The target is a DNA-binding protein, or one domain of it: MGIVTREKLLQALDNIYGKKGMSRPDVEDLSDFVLSFFGYDDYVLDNVLSPAERDVFYNLEEYGILETYREEISILHGKVWRVNQWRYRKDKIDELASASADRKNETNIYDEIFKEM

The starting binder is a nanobody, numbered sequentially along its chain: QVQLQESGGGLVQPGGSLRLSCAASGTKSSIFLMGWYRQAPGKERELVASIIGRVIRYYAESVEGRFTISRDNVKNTLYLQMNSLKPEDTAMYYCRDDPNGSWGQGTQVTVSS

In silico complex, binder last:
Amino acid sequence: MGIVTREKLLQALDNIYGKKGMSRPDVEDLSDFVLSFFGYDDYVLDNVLSPAERDVFYNLEEYGILETYREEISILHGKVWRVNQWRYRKDKIDELASASADRKNETNIYDEIFKEM
Amino acid sequence: QVQLQESGGGLVQPGGSLRLSCAASGTKSSIFLMGWYRQAPGKERELVASIIGRVIRYYAESVEGRFTISRDNVKNTLYLQMNSLKPEDTAMYYCRDDPNGSWGQGTQVTVSS
């Protein structure tokens, strides 16, 4: 579809980062952090990120939530400006949000409890 | 506003260890991204390590395997454990609350024989 909702993003992130031990409040903070850059858009310019913020985006790319694109934008007098962007991988986000809700939450509850021991 | 205070720097021999501390005061519950930076003479500040939430840690390639970032939310303190120190690690080290952009005063680390 066209828009990544907070609910969908949160469920996808919980699927990934919950397994890594991130608490639900922290996953919610991560979701809100990402949305503070994207809003309802599909991209974020790389140059608005601090180094530490970029590390968050790299981690999200590692797990398939984001991807990078190099965009060429025509400007005055025929010149081209190259812009590095971060974009949602909507297909992966949809997959993670759906699969996590159906299978993973039920299957992993007991595994997650034992792993935290 | 977050106030930051670094400590734990000093003079150490190559191969030695130091543990840096960054005490943060003010609002803490909303800070999920913090990092350590360093600045050697004549160079720009560079990110050394960052911690996301309490779980995910990133390191500059030059320090990976030697440095460990950690966080104590009860004490509002960020740590950098530095092992196997090299002369190239000599720098002023700063902690930063990246969402706020605040810098601490820094703590000097000097690695020399």

All structures and binding effects described here are inferred by computation, not measured.

## Round 1: L33->F

Binder L33, in CDR1, rests against target A52, E53 and V56. With L33->F, the design scores below the starting nanobody, which remains the reference, the best design so far. The variant has no reliable pose, so contacts cannot explain the result; the larger ring may fit poorly in these surroundings.

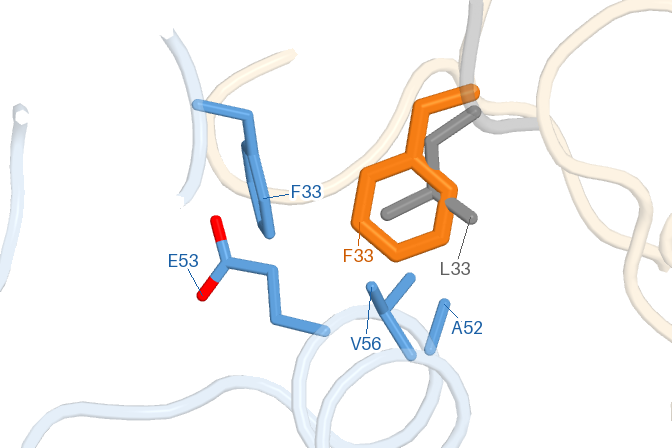
L33->F overlaid on the reference pose, with the old side chain gray, the new one orange, and target F33, A52, E53 and V56 blue. Each close-up shows one of several predicted models, with close polar atoms joined by dashes; some don't hold up in repeat predictions, and the text doesn't count them.

## Round 2: S30->R, I52->L, Y58->N, D98->E

Binder S30 in CDR1 has no steady partner. In CDR2, I52 touches target V56, while Y58 lies against target D55 and N59 and hydrogen-bonds to the latter. D98 in CDR3 meets target A52.

The modelled interface improves, and all four edits enter the reference. R30 touches target P25 and forms a salt bridge with target D29. L52 reaches target M22, L30 and V56, and E98 adds a hydrogen bond to target S50. N58 keeps only target D55, while binder S50 loses its hydrogen bond to that residue and I56 leaves target N59. Charge pairing and wider hydrophobic packing plausibly outweigh the losses, though this round cannot apportion credit.

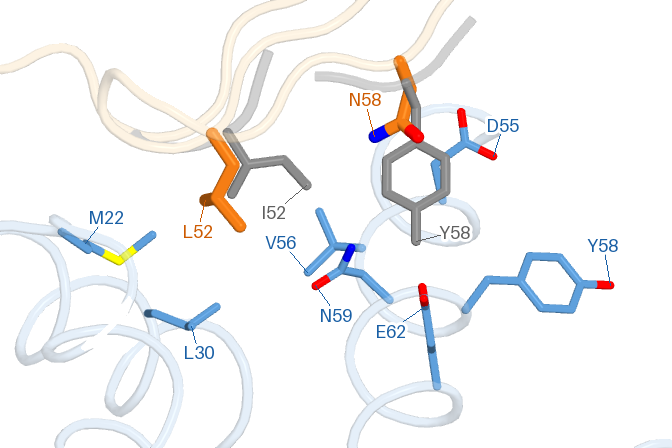
Y58->N and I52->L beside target M22, L30, D55, V56 and N59.

## Round 3: G53->Y, V55->Q

In CDR2, binder G53 grazes target D26 and V55 leans on target M22. Predicted affinity falls sharply with this pair, and the reference stands. The binder cannot be placed with confidence. Tyrosine may need room that glycine does not, or polar glutamine may suit the methionine poorly.

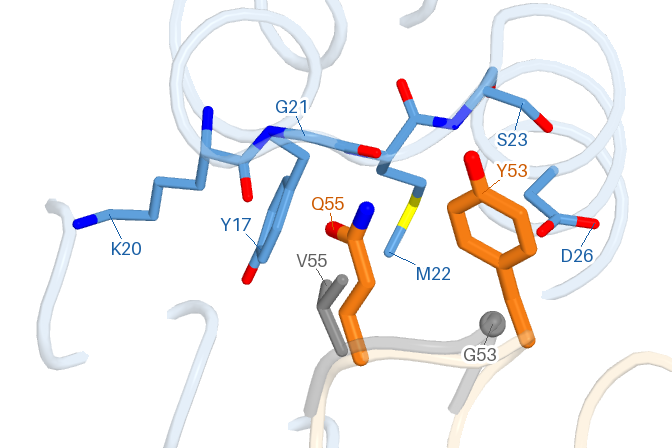
G53->Y and V55->Q overlaid on the reference pose near target K20, M22 and D26.

## Round 4: S50->D

Binder S50, in CDR2, makes only glancing contact with target A52 and D55. S50->D is predicted to be very harmful and is dropped. No dependable pose emerges, but repulsion is a likely cause, since the edit would put a carboxylate beside that of target D55.

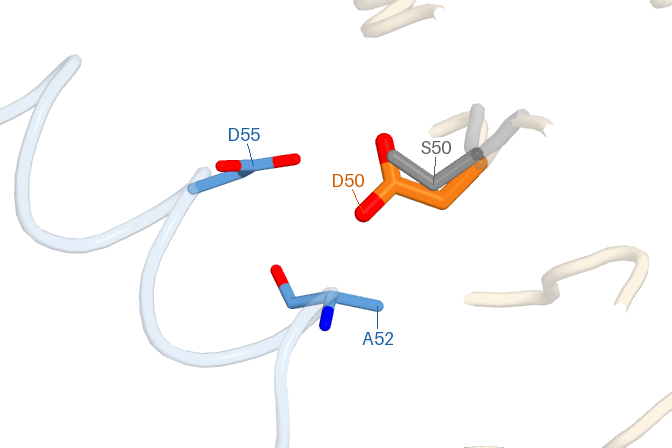
S50->D overlaid on the reference pose beside target A52 and D55.

## Round 5: L33->D

Binder L33 now sits against target F33, E53 and V56. With aspartate here, the design scores about level with the reference, which is retained. The binder adopts a different pose, in which D33 hydrogen-bonds to target Y63 and Y110 and rests on the latter. The tie therefore does not show that the original site accepts an acid.

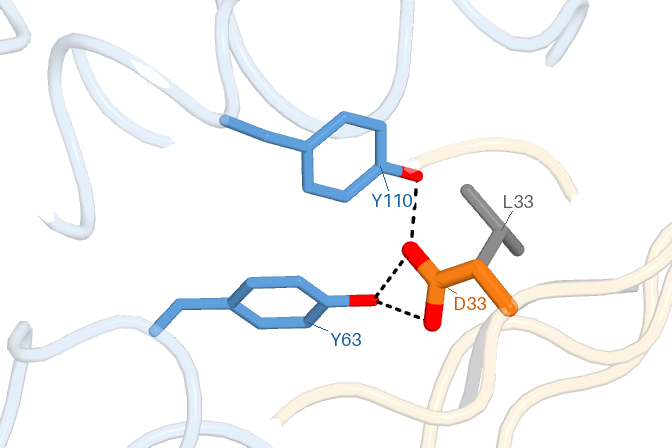
L33->D near target Y63 and Y110, with the earlier binder overlaid on the variant's pose.

## Round 6: R30->L, L33->P, R54->Y, I56->K

In CDR1, binder R30 touches target P25 and pairs with target D29, while L33 meets target F33, E53 and V56. In CDR2, R54 brushes target D26, and I56 lies on target Y17 and M22.

The set is predicted to destabilize the complex greatly and is discarded. Its pose is uncertain. Possible causes include removing a salt bridge, constraining the backbone with proline, and placing a charge on a hydrophobic patch.

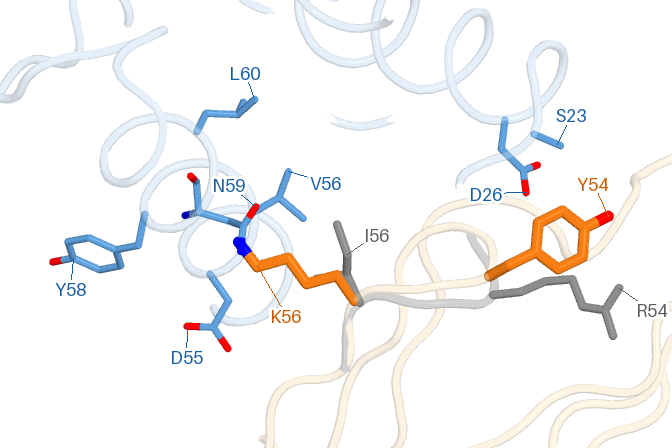
I56->K and R54->Y overlaid on the reference pose near target D26, D55, V56 and N59.

## Round 7: L33->F, G53->R

Binder L33 contacts target F33, E53 and V56, and G53 just reaches target D26. The variant scores far below the reference and is set aside. It has no trustworthy pose to inspect. Although arginine could pair with an aspartate, there may be no space for it at this point in CDR2.

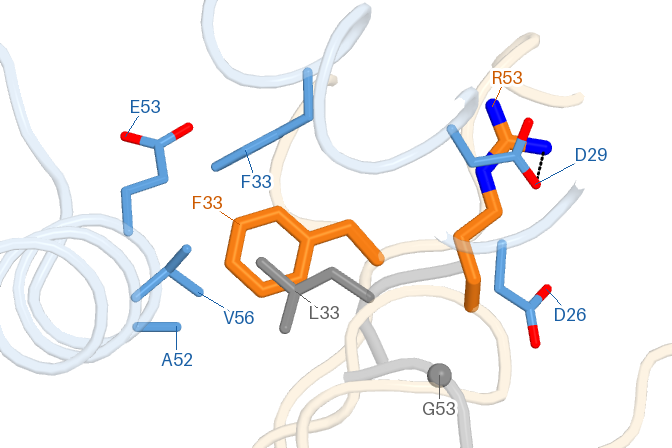
L33->F and G53->R with target D26, D29, F33, E53 and V56.

## Round 8: E98->D

Binder E98 hydrogen-bonds to target S50 and touches target A52, close to the like charge of target E53. When the starting aspartate is restored, the modelled interface deteriorates, so E98 stays. D98 only skims target S50 and A52. Both side chains carry the same charge, which suggests that glutamate's extra methylene supplies useful reach.

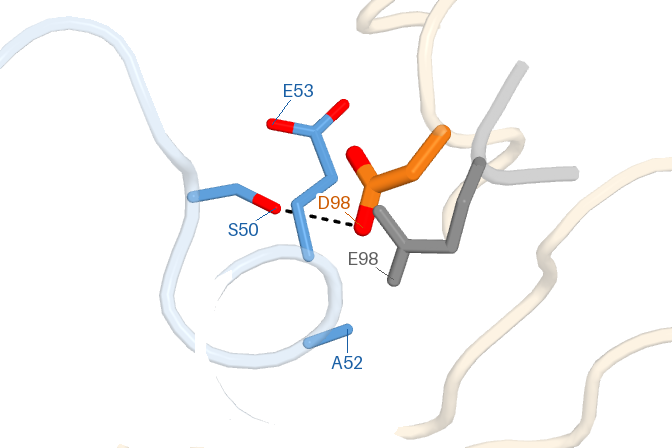
E98->D beside target S50, A52 and E53.

## Round 9: L33->F

Binder L33, still against target F33, E53 and V56, is now the only residue changed in the round 2 design. Predicted affinity rises, and F33 joins the reference. The ring keeps leucine's partners and adds target A52. Elsewhere, V55 gains target K20 and I56 regains target N59, although E98 loses its hydrogen bond to target S50.

The same edit is unfavorable in round 1, so the round 2 edits probably seat the binder in a way that accommodates the ring. Round 7 differs from this design only by G53->R, which identifies that edit as the source of its predicted harm.

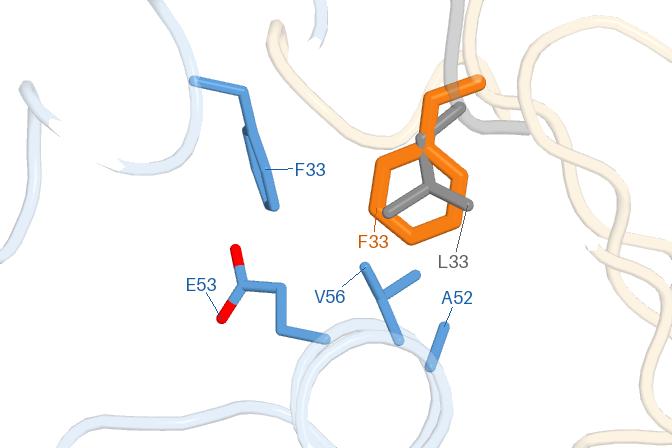
L33->F among target F33, A52, E53 and V56.

## Round 10: P99->R

Binder P99, in CDR3, has no lasting contact with the target. P99->R is predicted to stabilize the complex and is carried forward. R99 forms a salt bridge with target D29. The long, positive side chain probably helps by reaching an acidic helix surface that proline cannot engage.

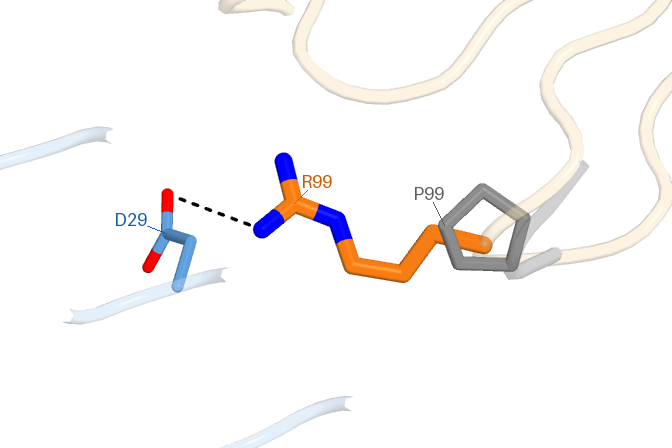
P99->R with target D29.

## Round 11: F32->Y

Binder F32, in CDR1, lies along target D26, D29 and L30. Tyrosine adds a single hydroxyl to this ring. The modelled interface deteriorates severely, and the reference keeps F32. Y32 holds no steady contact, and the salt bridge from R99 to target D29 disappears too. The site may offer the hydroxyl neither room nor a partner, displacing the ring.

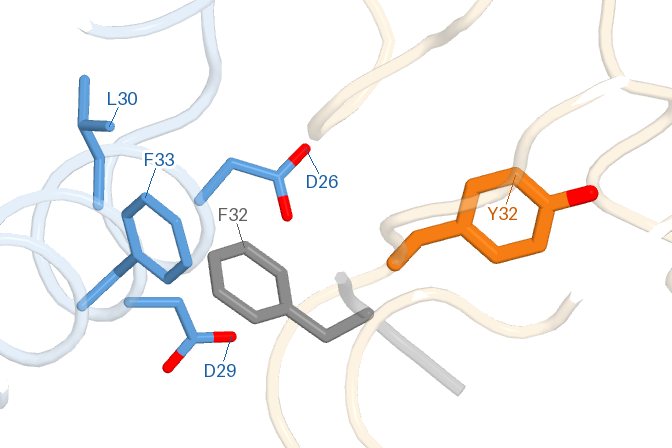
F32->Y beside target D26, D29, L30 and F33.

## Round 12: F32->K, G53->R

Binder F32 covers target D26, D29 and L30, while G53 lightly touches target M22 and D26. Together the edits are predicted to be very harmful, and neither is kept. No convincing pose is found. Lysine gives up the aromatic surface, and G53->R may repeat its effect from round 7. Nearby target acids apparently do not make every position suitable for a positive charge.

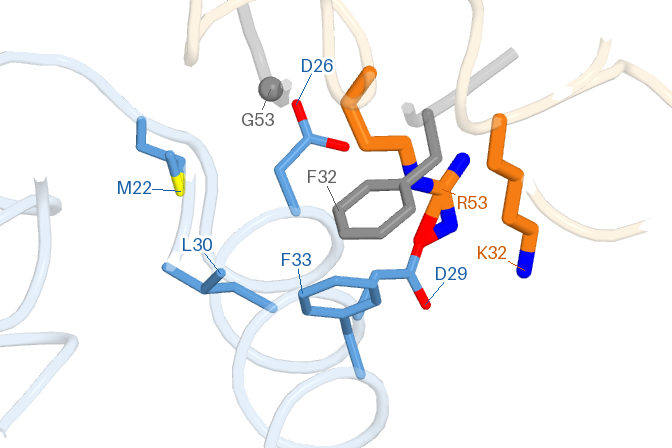
F32->K and G53->R near target M22, D26, D29, L30 and F33.

## Round 13: L52->Y, I56->H

Binder L52 sits between target L30 and V56, and I56 contacts target Y17, M22 and N59. Predicted affinity falls steeply, leaving the reference unchanged.

Y52 spreads its packing to target Y17, M22 and N59 and hydrogen-bonds to the tyrosine and asparagine, while R30 picks up target P25. However, H56 retains only target Y17, and V55 loses target K20 and M22. The new bonds may not repay the lost aliphatic packing in CDR2, though either edit could be responsible.

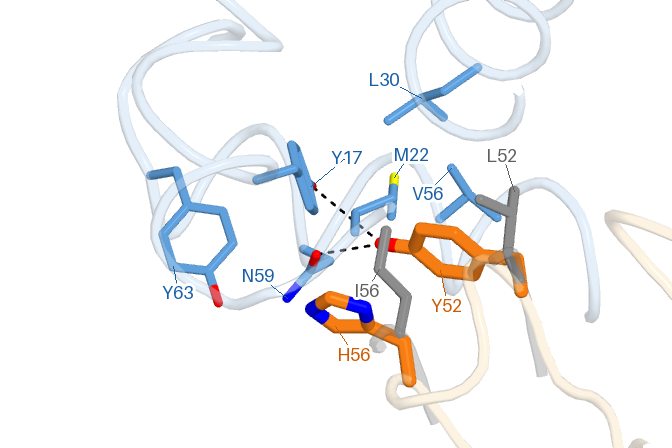
L52->Y and I56->H among target Y17, M22, L30, V56 and N59.

## Round 14: R57->I, G101->K

Neither binder R57 in CDR2 nor G101 in CDR3 touches the target consistently. The double variant scores above the reference and replaces it. K101 forms a salt bridge with target E53, whereas I57 still has no steady partner. The charge pair is the most visible explanation, but an indirect contribution from I57 cannot be excluded.

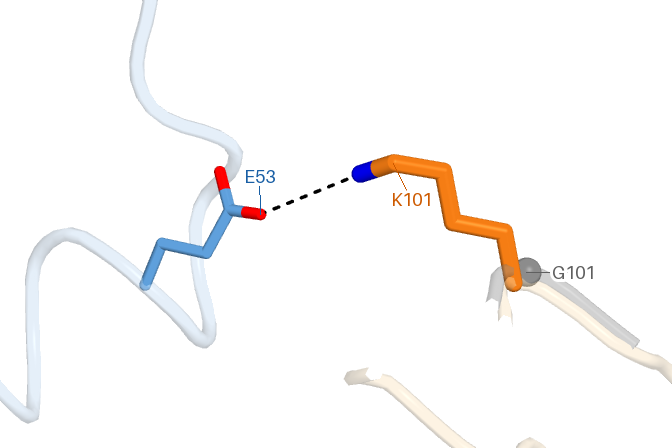
G101->K with target E53.

## Round 15: R30->Q, I31->D, F33->Y, L52->W

Binder R30 now pairs with target D26 and D29, and its CDR1 neighbor I31 grazes target D26. Binder F33 contacts target F33, A52, E53 and V56, while L52 meets target L30 and V56.

The combination is predicted to destabilize the complex strongly and is not adopted. Q30 loses the salt bridges, and D31 brushes the like-charged target D29. Y33 hydrogen-bonds to the target backbone at A52 and E53, and W52 does so at D26. W52 also packs against target M22, D29, L30 and F33, while binder F32 loses target L30 and F33. Framework R71 loses its salt bridge to target D26. Poorer charge matching and crowding by tryptophan may both contribute.

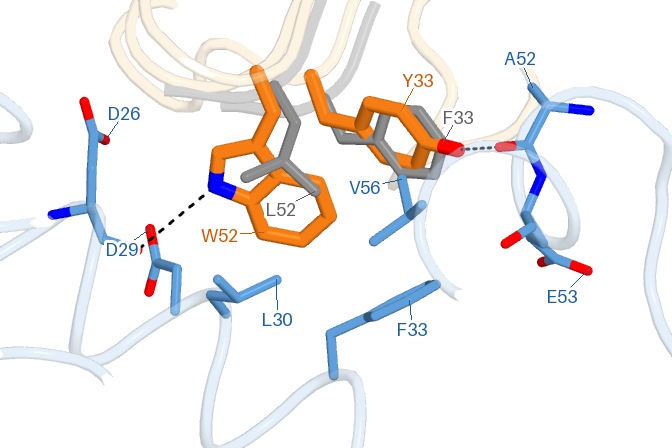
F33->Y and L52->W among target D26, L30, F33, A52 and E53.

## Round 16: F32->Q, F33->S, G53->D, I56->T

Binder F32 rests on target D26, D29, L30 and F33, and binder F33 on target F33, A52, E53 and V56. G53 skims target M22 and D26, and I56 contacts target Y17, M22, V56 and N59.

This design scores far below the reference and goes no further. Its placement is unresolved. Replacing hydrophobic side chains with polar ones probably removes much of the packing, and D53 may repel target D26.

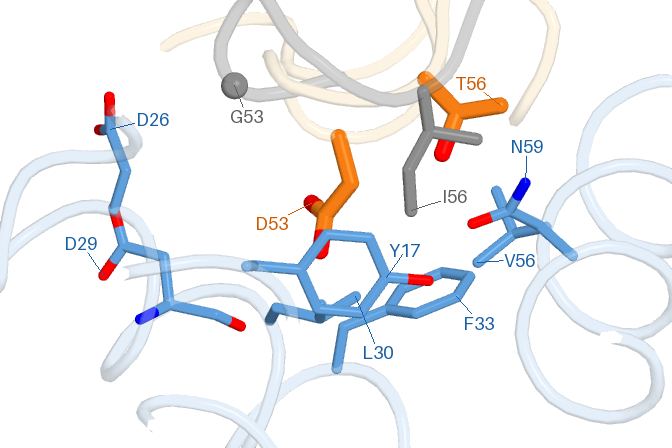
I56->T and G53->D near target Y17, D26, L30, V56 and N59.

## Round 17: V55->S, K101->L

Binder V55 lies against target K20 and M22, and K101 pairs with target E53. The modelled interface deteriorates greatly, so the reference holds. S55 only brushes target Y17 and M22, L101 has no steady partner, and I56 loses target M22. Lost packing and the missing salt bridge are both plausible causes, and this round does not separate them.

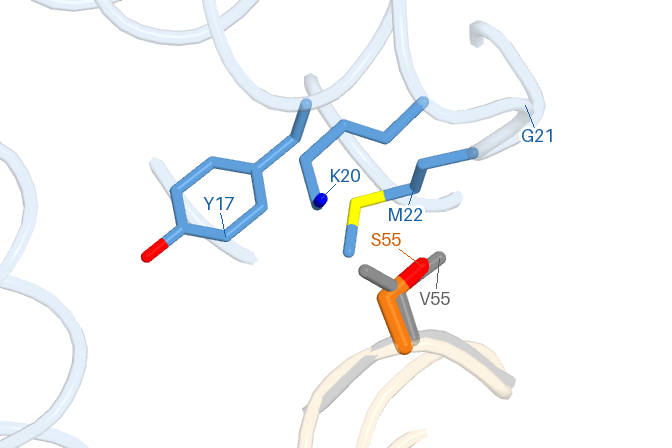
V55->S beside target Y17, K20, G21 and M22.

## The resulting design

The best design overall comes from round 14 and carries S30->R, L33->F, I52->L, R57->I, Y58->N, D98->E, P99->R and G101->K. It scores far above the start, and its interface is predicted with confidence.

Its sequence is: QVQLQESGGGLVQPGGSLRLSCAASGTKSRIFFMGWYRQAPGKERELVASILGRVIINYAESVEGRFTISRDNVKNTLYLQMNSLKPEDTAMYYCRDERNKSWGQGTQVTVSS

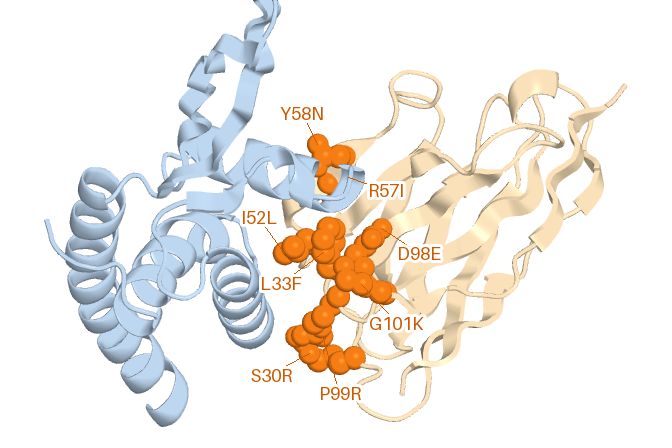
The whole final complex, with the target pale blue, the binder pale orange, and side chains that differ from the start as orange spheres.

## What this target wants from a binder

The predictions favor a hydrophobic center built from CDR1 and CDR2. Binder F32 covers the target helix bearing D26, D29, L30 and F33, and binder F33 spans from there to target A52, E53 and V56, with a benefit that depends on the accompanying edits. Aliphatic L52, V55 and I56 extend the packing over target Y17, K20, M22, L30 and V56. Framework L47 rests on target P51 and A52, and N58 on target D55.

Around this center, the models favor long, positive side chains that reach the target's acids: binder R30, R71 and R99 for target D26 and D29, and binder K101 for target E53. At binder position 98, glutamate is preferred to the shorter aspartate.

The clearest things to avoid in the binder are tyrosine at 32, aspartate at 50 and arginine at 53, where keeping glycine looks safest. Large aromatics at 52 and polar residues at 55 or 56 are also predicted to be unfavorable, though that evidence comes only from combined edits. Extra hydrogen bonds are not expected to help when they come at the cost of the central packing or the surrounding salt bridges.